User: The target is an integrase SAM-like N-terminal domain-containing protein from Fodinibius. Where does this 86-residue minibinder sit on it?

Target: MGKSVLLSKIRTEIRRKEMSYYTEQTYIGWITRFIYYHNLEHPNNMGEQEVVEFLNYLVTDRDVPDFIQNQAQEAIQFLYRHVIGKPLSSLKGLIKGHTSHDYQSRSSNRKQQITPS

Starting binder: SFFYKDFSEMTADELRELLQEANARFRRNNPLSPEVSRYADEFNRDLEEAKSKEEVKEAIQKFLKKLPDEPLDLFIRSVIEVMDER

In silico complex, binder last:
Amino acid sequence: MGKSVLLSKIRTEIRRKEMSYYTEQTYIGWITRFIYYHNLEHPNNMGEQEVVEFLNYLVTDRDVPDFIQNQAQEAIQFLYRHVIGKPLSSLKGLIKGHTSHDYQSRSSNRKQQITPS
Amino acid sequence: SFFYKDFSEMTADELRELLQEANARFRRNNPLSPEVSRYADEFNRDLEEAKSKEEVKEAIQKFLKKLPDEPLDLFIRSVIEVMDER
Repeated sequence: MGKSVLLSKIRTEIRRKEMSYYTEQTYIGWITRFIYYHNLEHPNNMGEQEVVEFLNYLVTDRDVPDFIQNQAQEAIQFLYRHVIGKPLSSLKGLIKGHTSHDYQSRSSNRKQQITPS
Repeated sequence: SFFYKDFSEMTADELRELLQEANARFRRNNPLSPEVSRYADEFNRDLEEAKSKEEVKEAIQKFLKKLPDEPLDLFIRSVIEVMDER
């Protein structure tokens, strides 16, 4: 049975900062999806480009609204700032999720592509 | 948890076993549509047939791309549960 050193570190930081159980589950969920989206690449080997690609995929392929995309961004920024120790710079090229009045868009016209870095 | 490894340090067998347990937990704990159940069966077969870590990674990517949002969230929670118990 494989175990994750990374998950252990994430939980330690969340608990040290006294964040809620809901926040803990939400952040770990987003961070895990981010890693799996990038073929289980370790976050130490990823950066702003990989983060923007994932956040854009949530909008272009999964059609998530802006508040969900923001939640994912917050989780990943926490990872890099407090667990990896390399805070992210600006996220150039970010496509913003829609608001409720723009929800009529059904942008499922493109499947996720593997994007090596 | 007694032993910890980064994902990059897991062997193909360790990753396969983790994902097989996560998939079993996902299927056991959630009512799945016939379509999602077929995807989960295919995933299990792909995991059993994978001979390298790259093939295991390809199997999980293929599975996650097919899942609708709700089952995808439920599966990721199962992965986290397996990782946390160790």

Reply: On a mostly helical surface around target T32, R33 and Y36, met mainly by binder helices 3 and 4. All structures and binding outcomes here are computed, with no experiment behind them.

User: Take the starting binder as the incumbent, the best design so far. Its K65 in helix 3 has no steady contact, while I80 in helix 4 rests against target I28 and T32. Does K65M+I80L gain or lose predicted affinity?

Reply: It loses a great deal, with no reliable pose predicted. Leucine's different branching may fit poorly, but either mutation could be responsible.

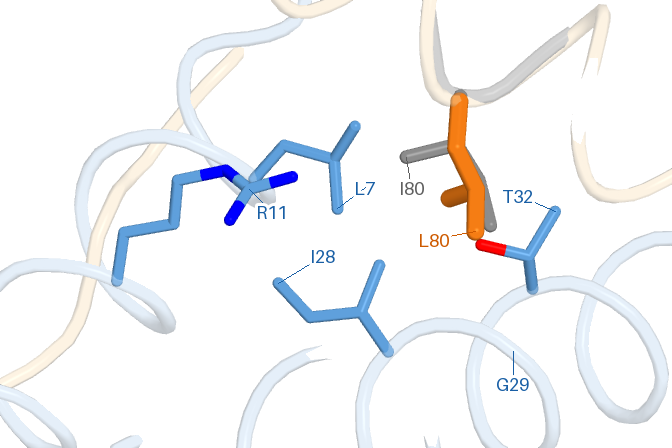
I80L overlaid on the incumbent's pose, old side chain gray and new orange, with target residues including I28 and T32 in blue. In every panel, a dashed line is a polar contact in that particular model; only those that persist from model to model count as bonds in the text.

User: Binder loop residue L67 hydrogen-bonds through its backbone to target R62. Does L67R tighten or loosen modelled binding?

Reply: It loosens it, by the look of the prediction, and placement becomes uncertain. A positive charge near target R62 may be repelled.

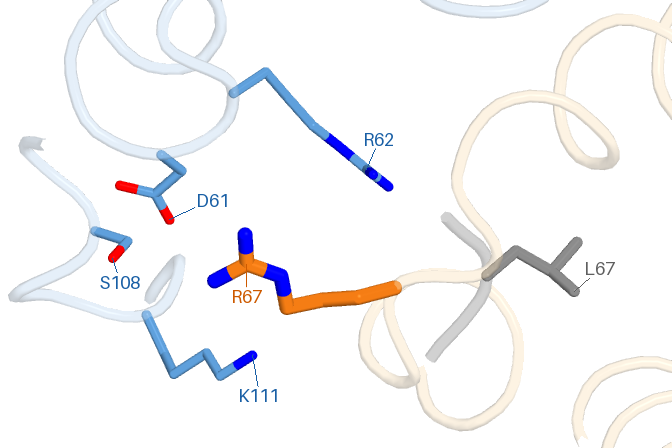
L67R overlaid on the incumbent's pose, near target D61 and R62.

User: In helix 4, L72 touches target R33, and M83 touches target S4 and L7. Could L72Y+M83F give a tighter hold?

Reply: No, a looser hold is predicted, without a dependable pose. One or both rings may be too bulky.

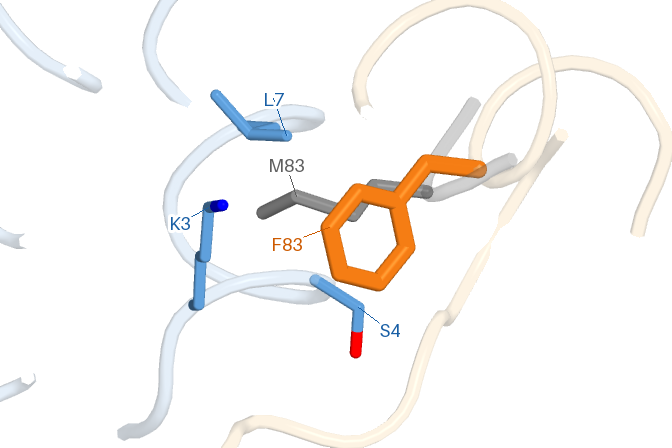
M83F with target K3, S4 and L7.

User: Binder loop residue D6 grazes target K3, V5 and L6. Q61 in helix 3 hydrogen-bonds to target N39 and the backbone of Y36 and Y37. Does D6S+Q61N retain, exceed or fall short of the incumbent's binding?

Reply: It falls short in the prediction. The pose changes, with S6 brushing target N39 to E41, and N61 brushing target I114 to P116. Asparagine may be too short for glutamine's bonds, though its effect isn't isolated.

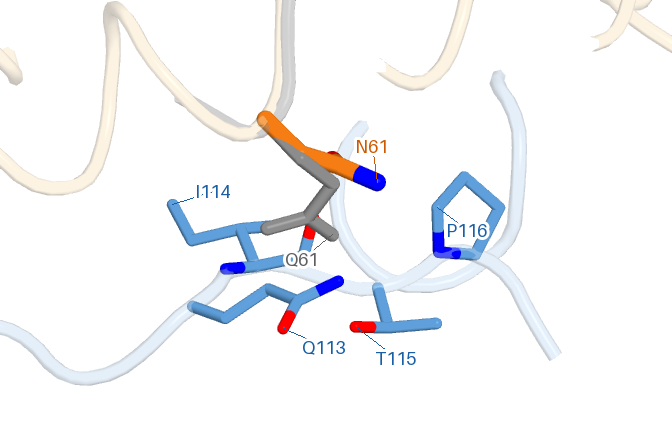
Q61N near target I114, T115 and P116, with the incumbent overlaid on the new pose.

User: R77 in helix 4 has no steady target partner. Does R77P gain or lose affinity?

Reply: It loses predicted affinity heavily, and no clear pose emerges. Proline lacks a backbone amide hydrogen and probably disrupts the helix.

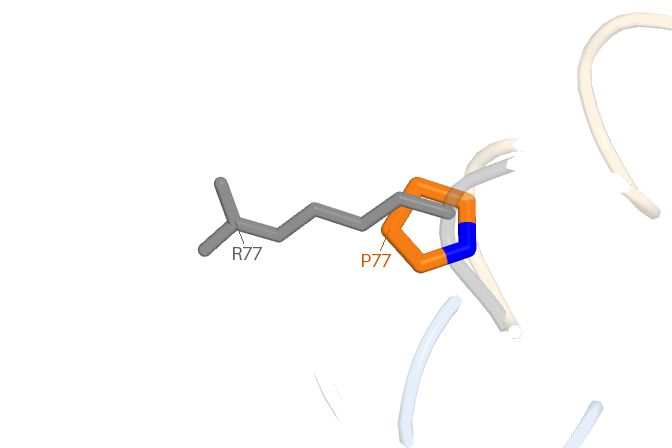
R77P overlaid on the incumbent's pose, with no target residue close enough to draw.

User: Binder Q61 bonds to target Y36, Y37 and N39, and I76 in helix 4 lies against target T32 and R33. With Q61H+I76Y, is binding tightened or loosened?

Reply: Seemingly neither, as modelled. Y76 adds target Y36 to its contacts, but H61 loses the hydrogen bonds and binder R86 leaves target M1. Gains and losses may cancel.

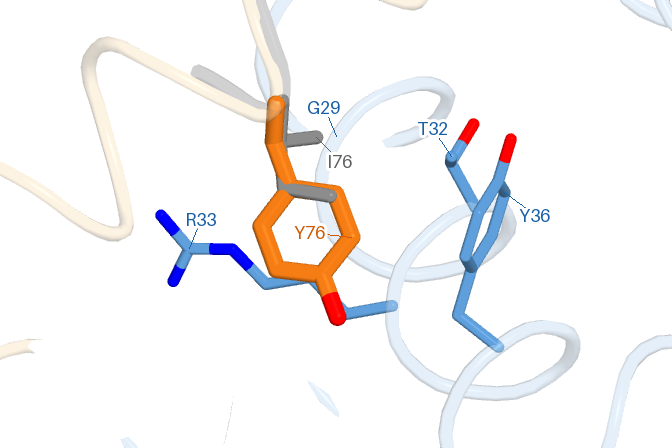
I76Y with target G29, T32, R33 and Y36.

User: Binder L67 bonds to target R62, and V79 in helix 4 touches target Y36. Could L67R+V79W tighten the hold?

Reply: No, the predicted hold is far looser, with no trustworthy pose. L67R alone costs less, so tryptophan may add crowding at target Y36.

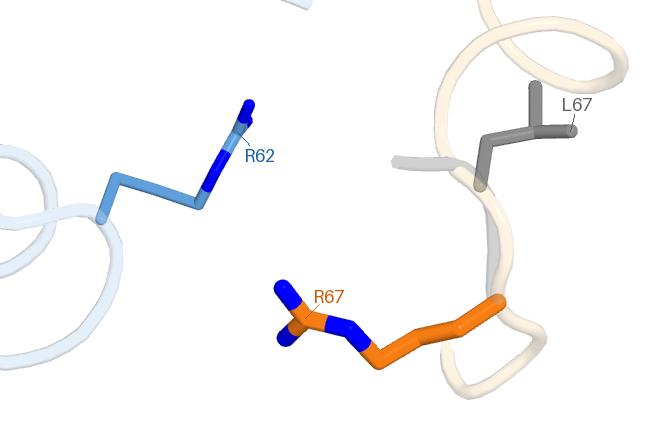
L67R with target R62.

User: Binder loop residue K5 skims target K3, S4 and V5. Does K5Q retain, exceed or fall short of the incumbent's binding?

Reply: It is predicted to retain it. Q5 stays peripheral, skimming target S4 and V5, so the charge seems dispensable. Binder F7 gains target Y36, while binder R86 loses target M1.

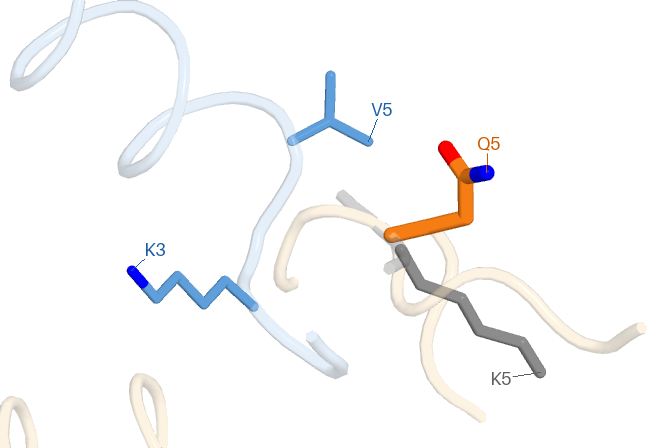
K5Q with target K3 and V5.

User: Y4, in the same loop, lightly touches target V5. Does Y4W gain or lose affinity?

Reply: Neither; predicted affinity is conserved. W4 lies against target L6 and H42, with a backbone hydrogen bond to the latter. The contacts don't explain why this brings no benefit.

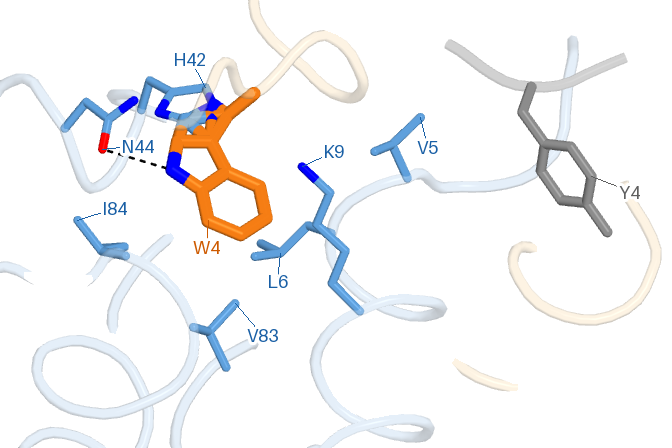
Y4W near target V5, L6 and H42, with the incumbent overlaid on the new pose.

User: E70 and D73 in helix 4 lack steady contacts. With E70A+D73N, is binding tightened or loosened?

Reply: Tightened, according to the prediction, so this becomes the incumbent. The pose shifts, and target R33 gains a hydrogen bond from binder N73 and a salt bridge from binder D69, although binder Q61 loses its bond to target N39. Removing two acids may help the helix settle around that arginine, but neither mutation earns the credit alone.

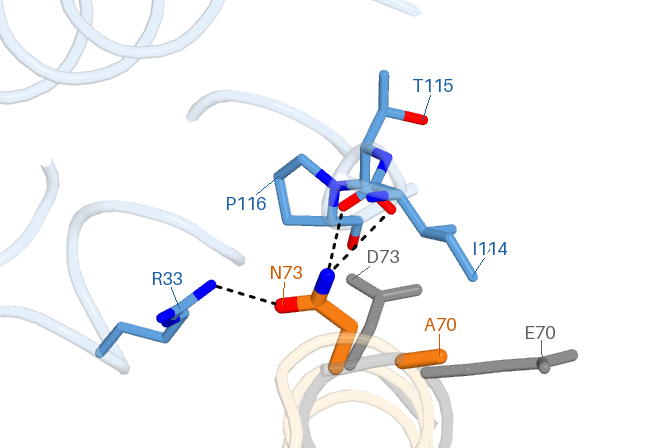
E70A+D73N with target R33 and I114 to P116.

User: Binder R77 still has no steady partner. Could R77F give a tighter hold?

Reply: Yes, a tighter hold is predicted, and it is carried forward. F77 covers target Q25 and G29. Glycine leaves an open patch on a helix, which a flat ring can plausibly fill without proline's backbone disruption.

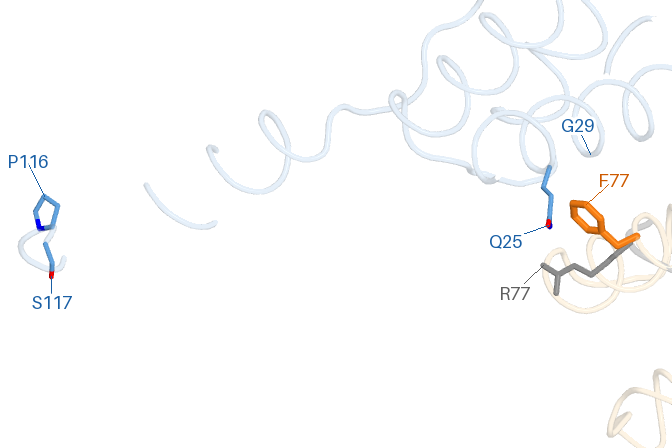
R77F with target Q25, G29, P116 and S117.

User: Binder Y4 now contacts target K3 and V5, and binder I76 contacts target T32, R33 and Y36. Does Y4F+I76F match, exceed or fall short of the incumbent?

Reply: Its predicted binding falls far short. F4 moves to target H42, and F76 keeps the same partners, while binder F77 and M83 lose target G29 and L7, respectively. Other aromatics are tolerated at both positions in earlier variants, so the size of the loss is unexplained.

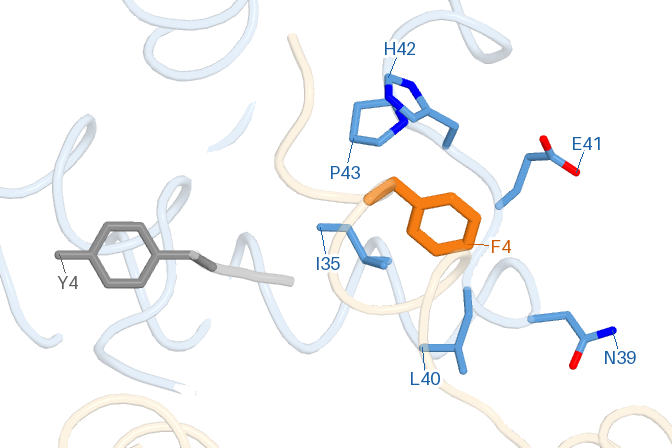
Y4F near target L40 and H42, with the incumbent overlaid on the new pose.

User: D69 in helix 4 forms salt bridges with target R33 and R62. Does D69E gain or lose affinity?

Reply: It gains predicted affinity and becomes the incumbent. Both bridges persist, though binder L64 loses its backbone bond to target R62. The longer glutamate may reach the arginines with less strain.

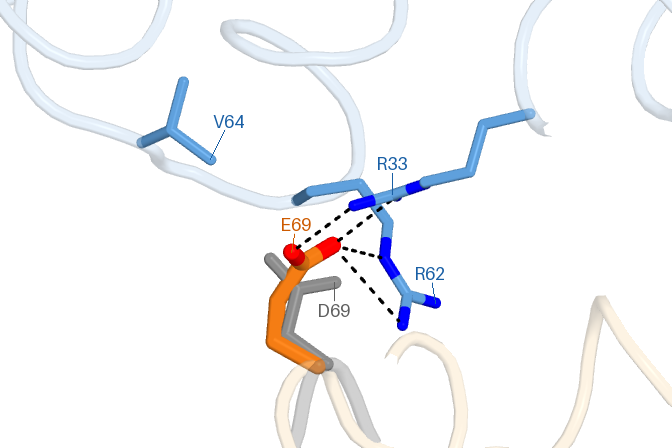
D69E with target R33, R62 and V64.

User: L19 in helix 1 sits against target Y36. Does L19N tighten or loosen binding?

Reply: It loosens predicted binding greatly, leaving no reliable pose. With the present neighbours, a polar amide may be poorly accommodated where leucine supplies nonpolar contact.

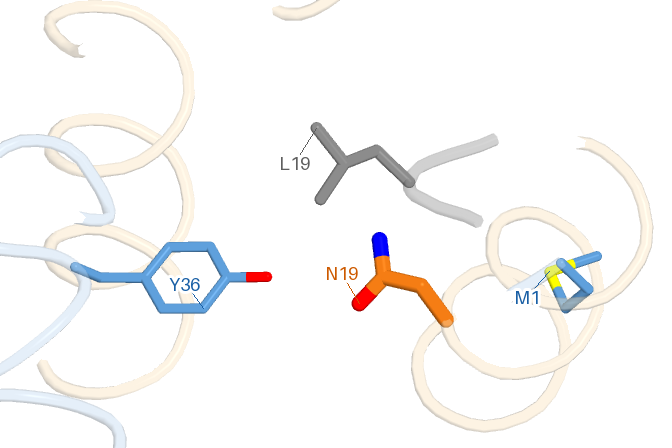
L19N overlaid on the incumbent's pose, near target M1 and Y36.

User: Binder loop residue F3 makes no lasting contact. Could F3T tighten the hold?

Reply: No, the modelled hold stays similar. T3 only grazes target G2, suggesting a minor position, and binder Q61 regains its bond to target N39.

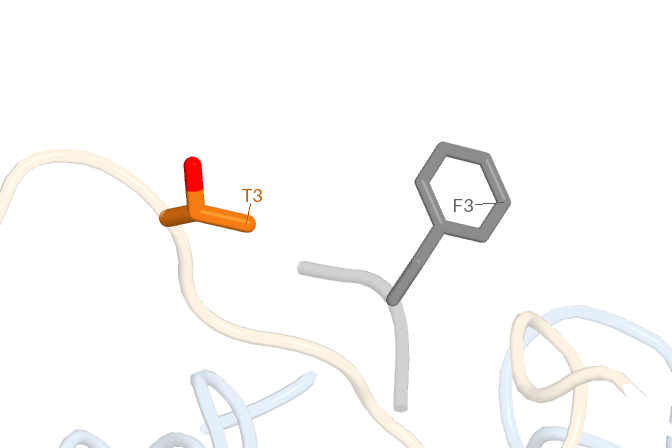
F3T with the incumbent overlaid on the new pose and no target residue close enough to draw.

User: L64 in helix 3 leans on target Y36. Does L64W retain, exceed or fall short of the incumbent's binding?

Reply: It is predicted to fall short. W64 reaches target R33 as well as Y36, but binder F77 and M83 lose target G29 and S4, respectively. The bulky ring may nudge helix 4 away.

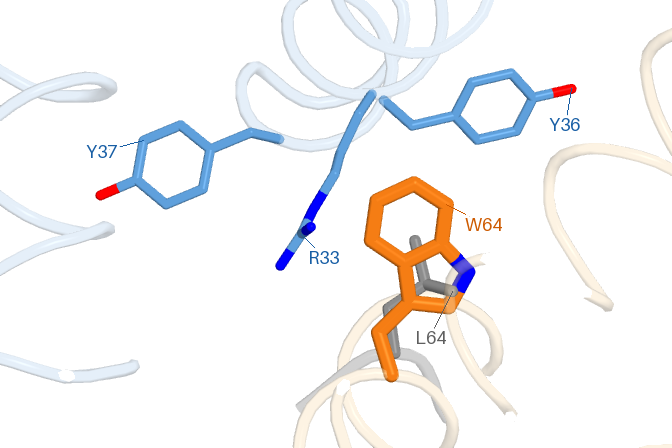
L64W with target R33, Y36 and Y37.

User: Binder loop residue F2 has no steady contact, and E17 in helix 1 brushes target M1. Does F2Y+E17G gain or lose affinity?

Reply: Neither; computed affinity is conserved. Neither new residue engages the target steadily, which probably explains the indifference.

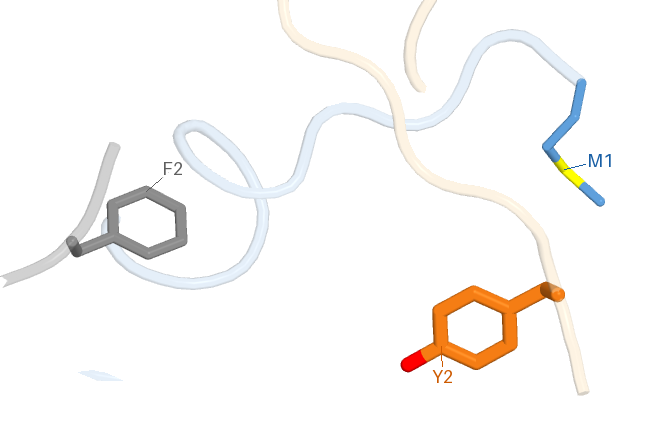
F2Y near target M1, with the incumbent overlaid on the new pose.

User: Binder L19 and L64 both touch target Y36. With L19N+L64M, is binding tightened or loosened?

Reply: Tightened, by the look of the prediction, making this the incumbent. N19 hydrogen-bonds to target Y36 while M64 lies against it. Binder I76 gains target G29 and Y36, and binder F7 gains target T32. Since L19N alone is so damaging, flexible methionine may let the amide find its partner. What L64M does alone is unknown.

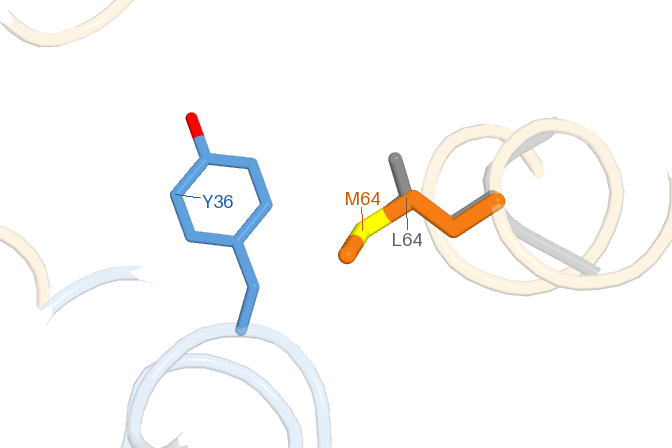
L64M with target Y36.

User: Binder L67 keeps its backbone bond to target R62, and binder M83 touches target L7. Could L67V+M83Q give a tighter hold?

Reply: No, a much looser hold is expected, and the pose is unresolved. Branched valine may distort the loop, or polar glutamine may suit target L7 poorly.

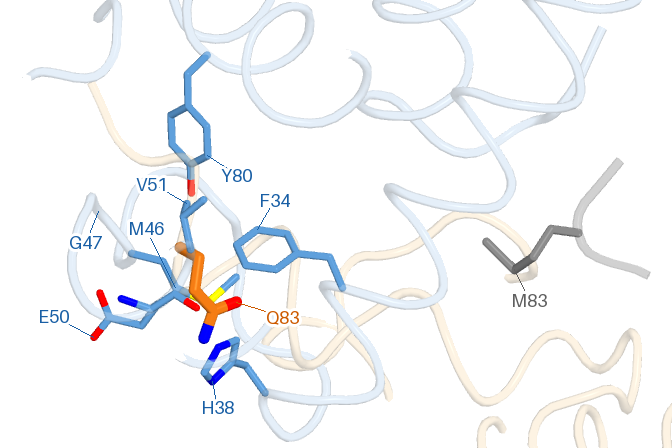
M83Q overlaid on the incumbent's pose, with target residues including F34, H38 and M46.

User: Which design is best overall?

Reply: The one carrying L19N+L64M+D69E+E70A+D73N+R77F. It has a confidently modelled interface and is predicted to bind far better than the start.

Final binder: SFFYKDFSEMTADELRELNQEANARFRRNNPLSPEVSRYADEFNRDLEEAKSKEEVKEAIQKFMKKLPEAPLNLFIFSVIEVMDER

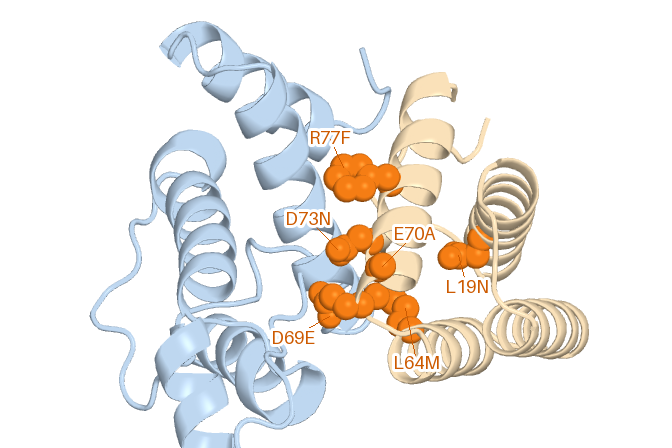
The final complex, target pale blue and binder pale orange, with side chains that differ from the start as orange spheres.

User: What does this target want from a binder?

Reply: The predictions favor a nonpolar face on helix 4, made of L72, I76, F77, V79, I80 and M83, with the F77 ring over target Q25 and G29. Polar partners meet the target's arginines: binder E69 bridges R33 and R62, binder N73 bonds to R33, and binder D84 pairs with R11. The backbone of binder L67 and P68 also holds target R62.

Around target Y36, they favor nonpolar contact from binder F7, I60 and M64, with asparagine at binder position 19 favored only alongside that methionine. Binder K57 and Q61 add hydrogen bonds around target N39.

They disfavor proline within helix 4, arginine at binder position 67 and tryptophan at 64. The binder's N-terminal loop tolerates several mutations without predicted gain, and extra contacts alone do not ensure better predicted binding.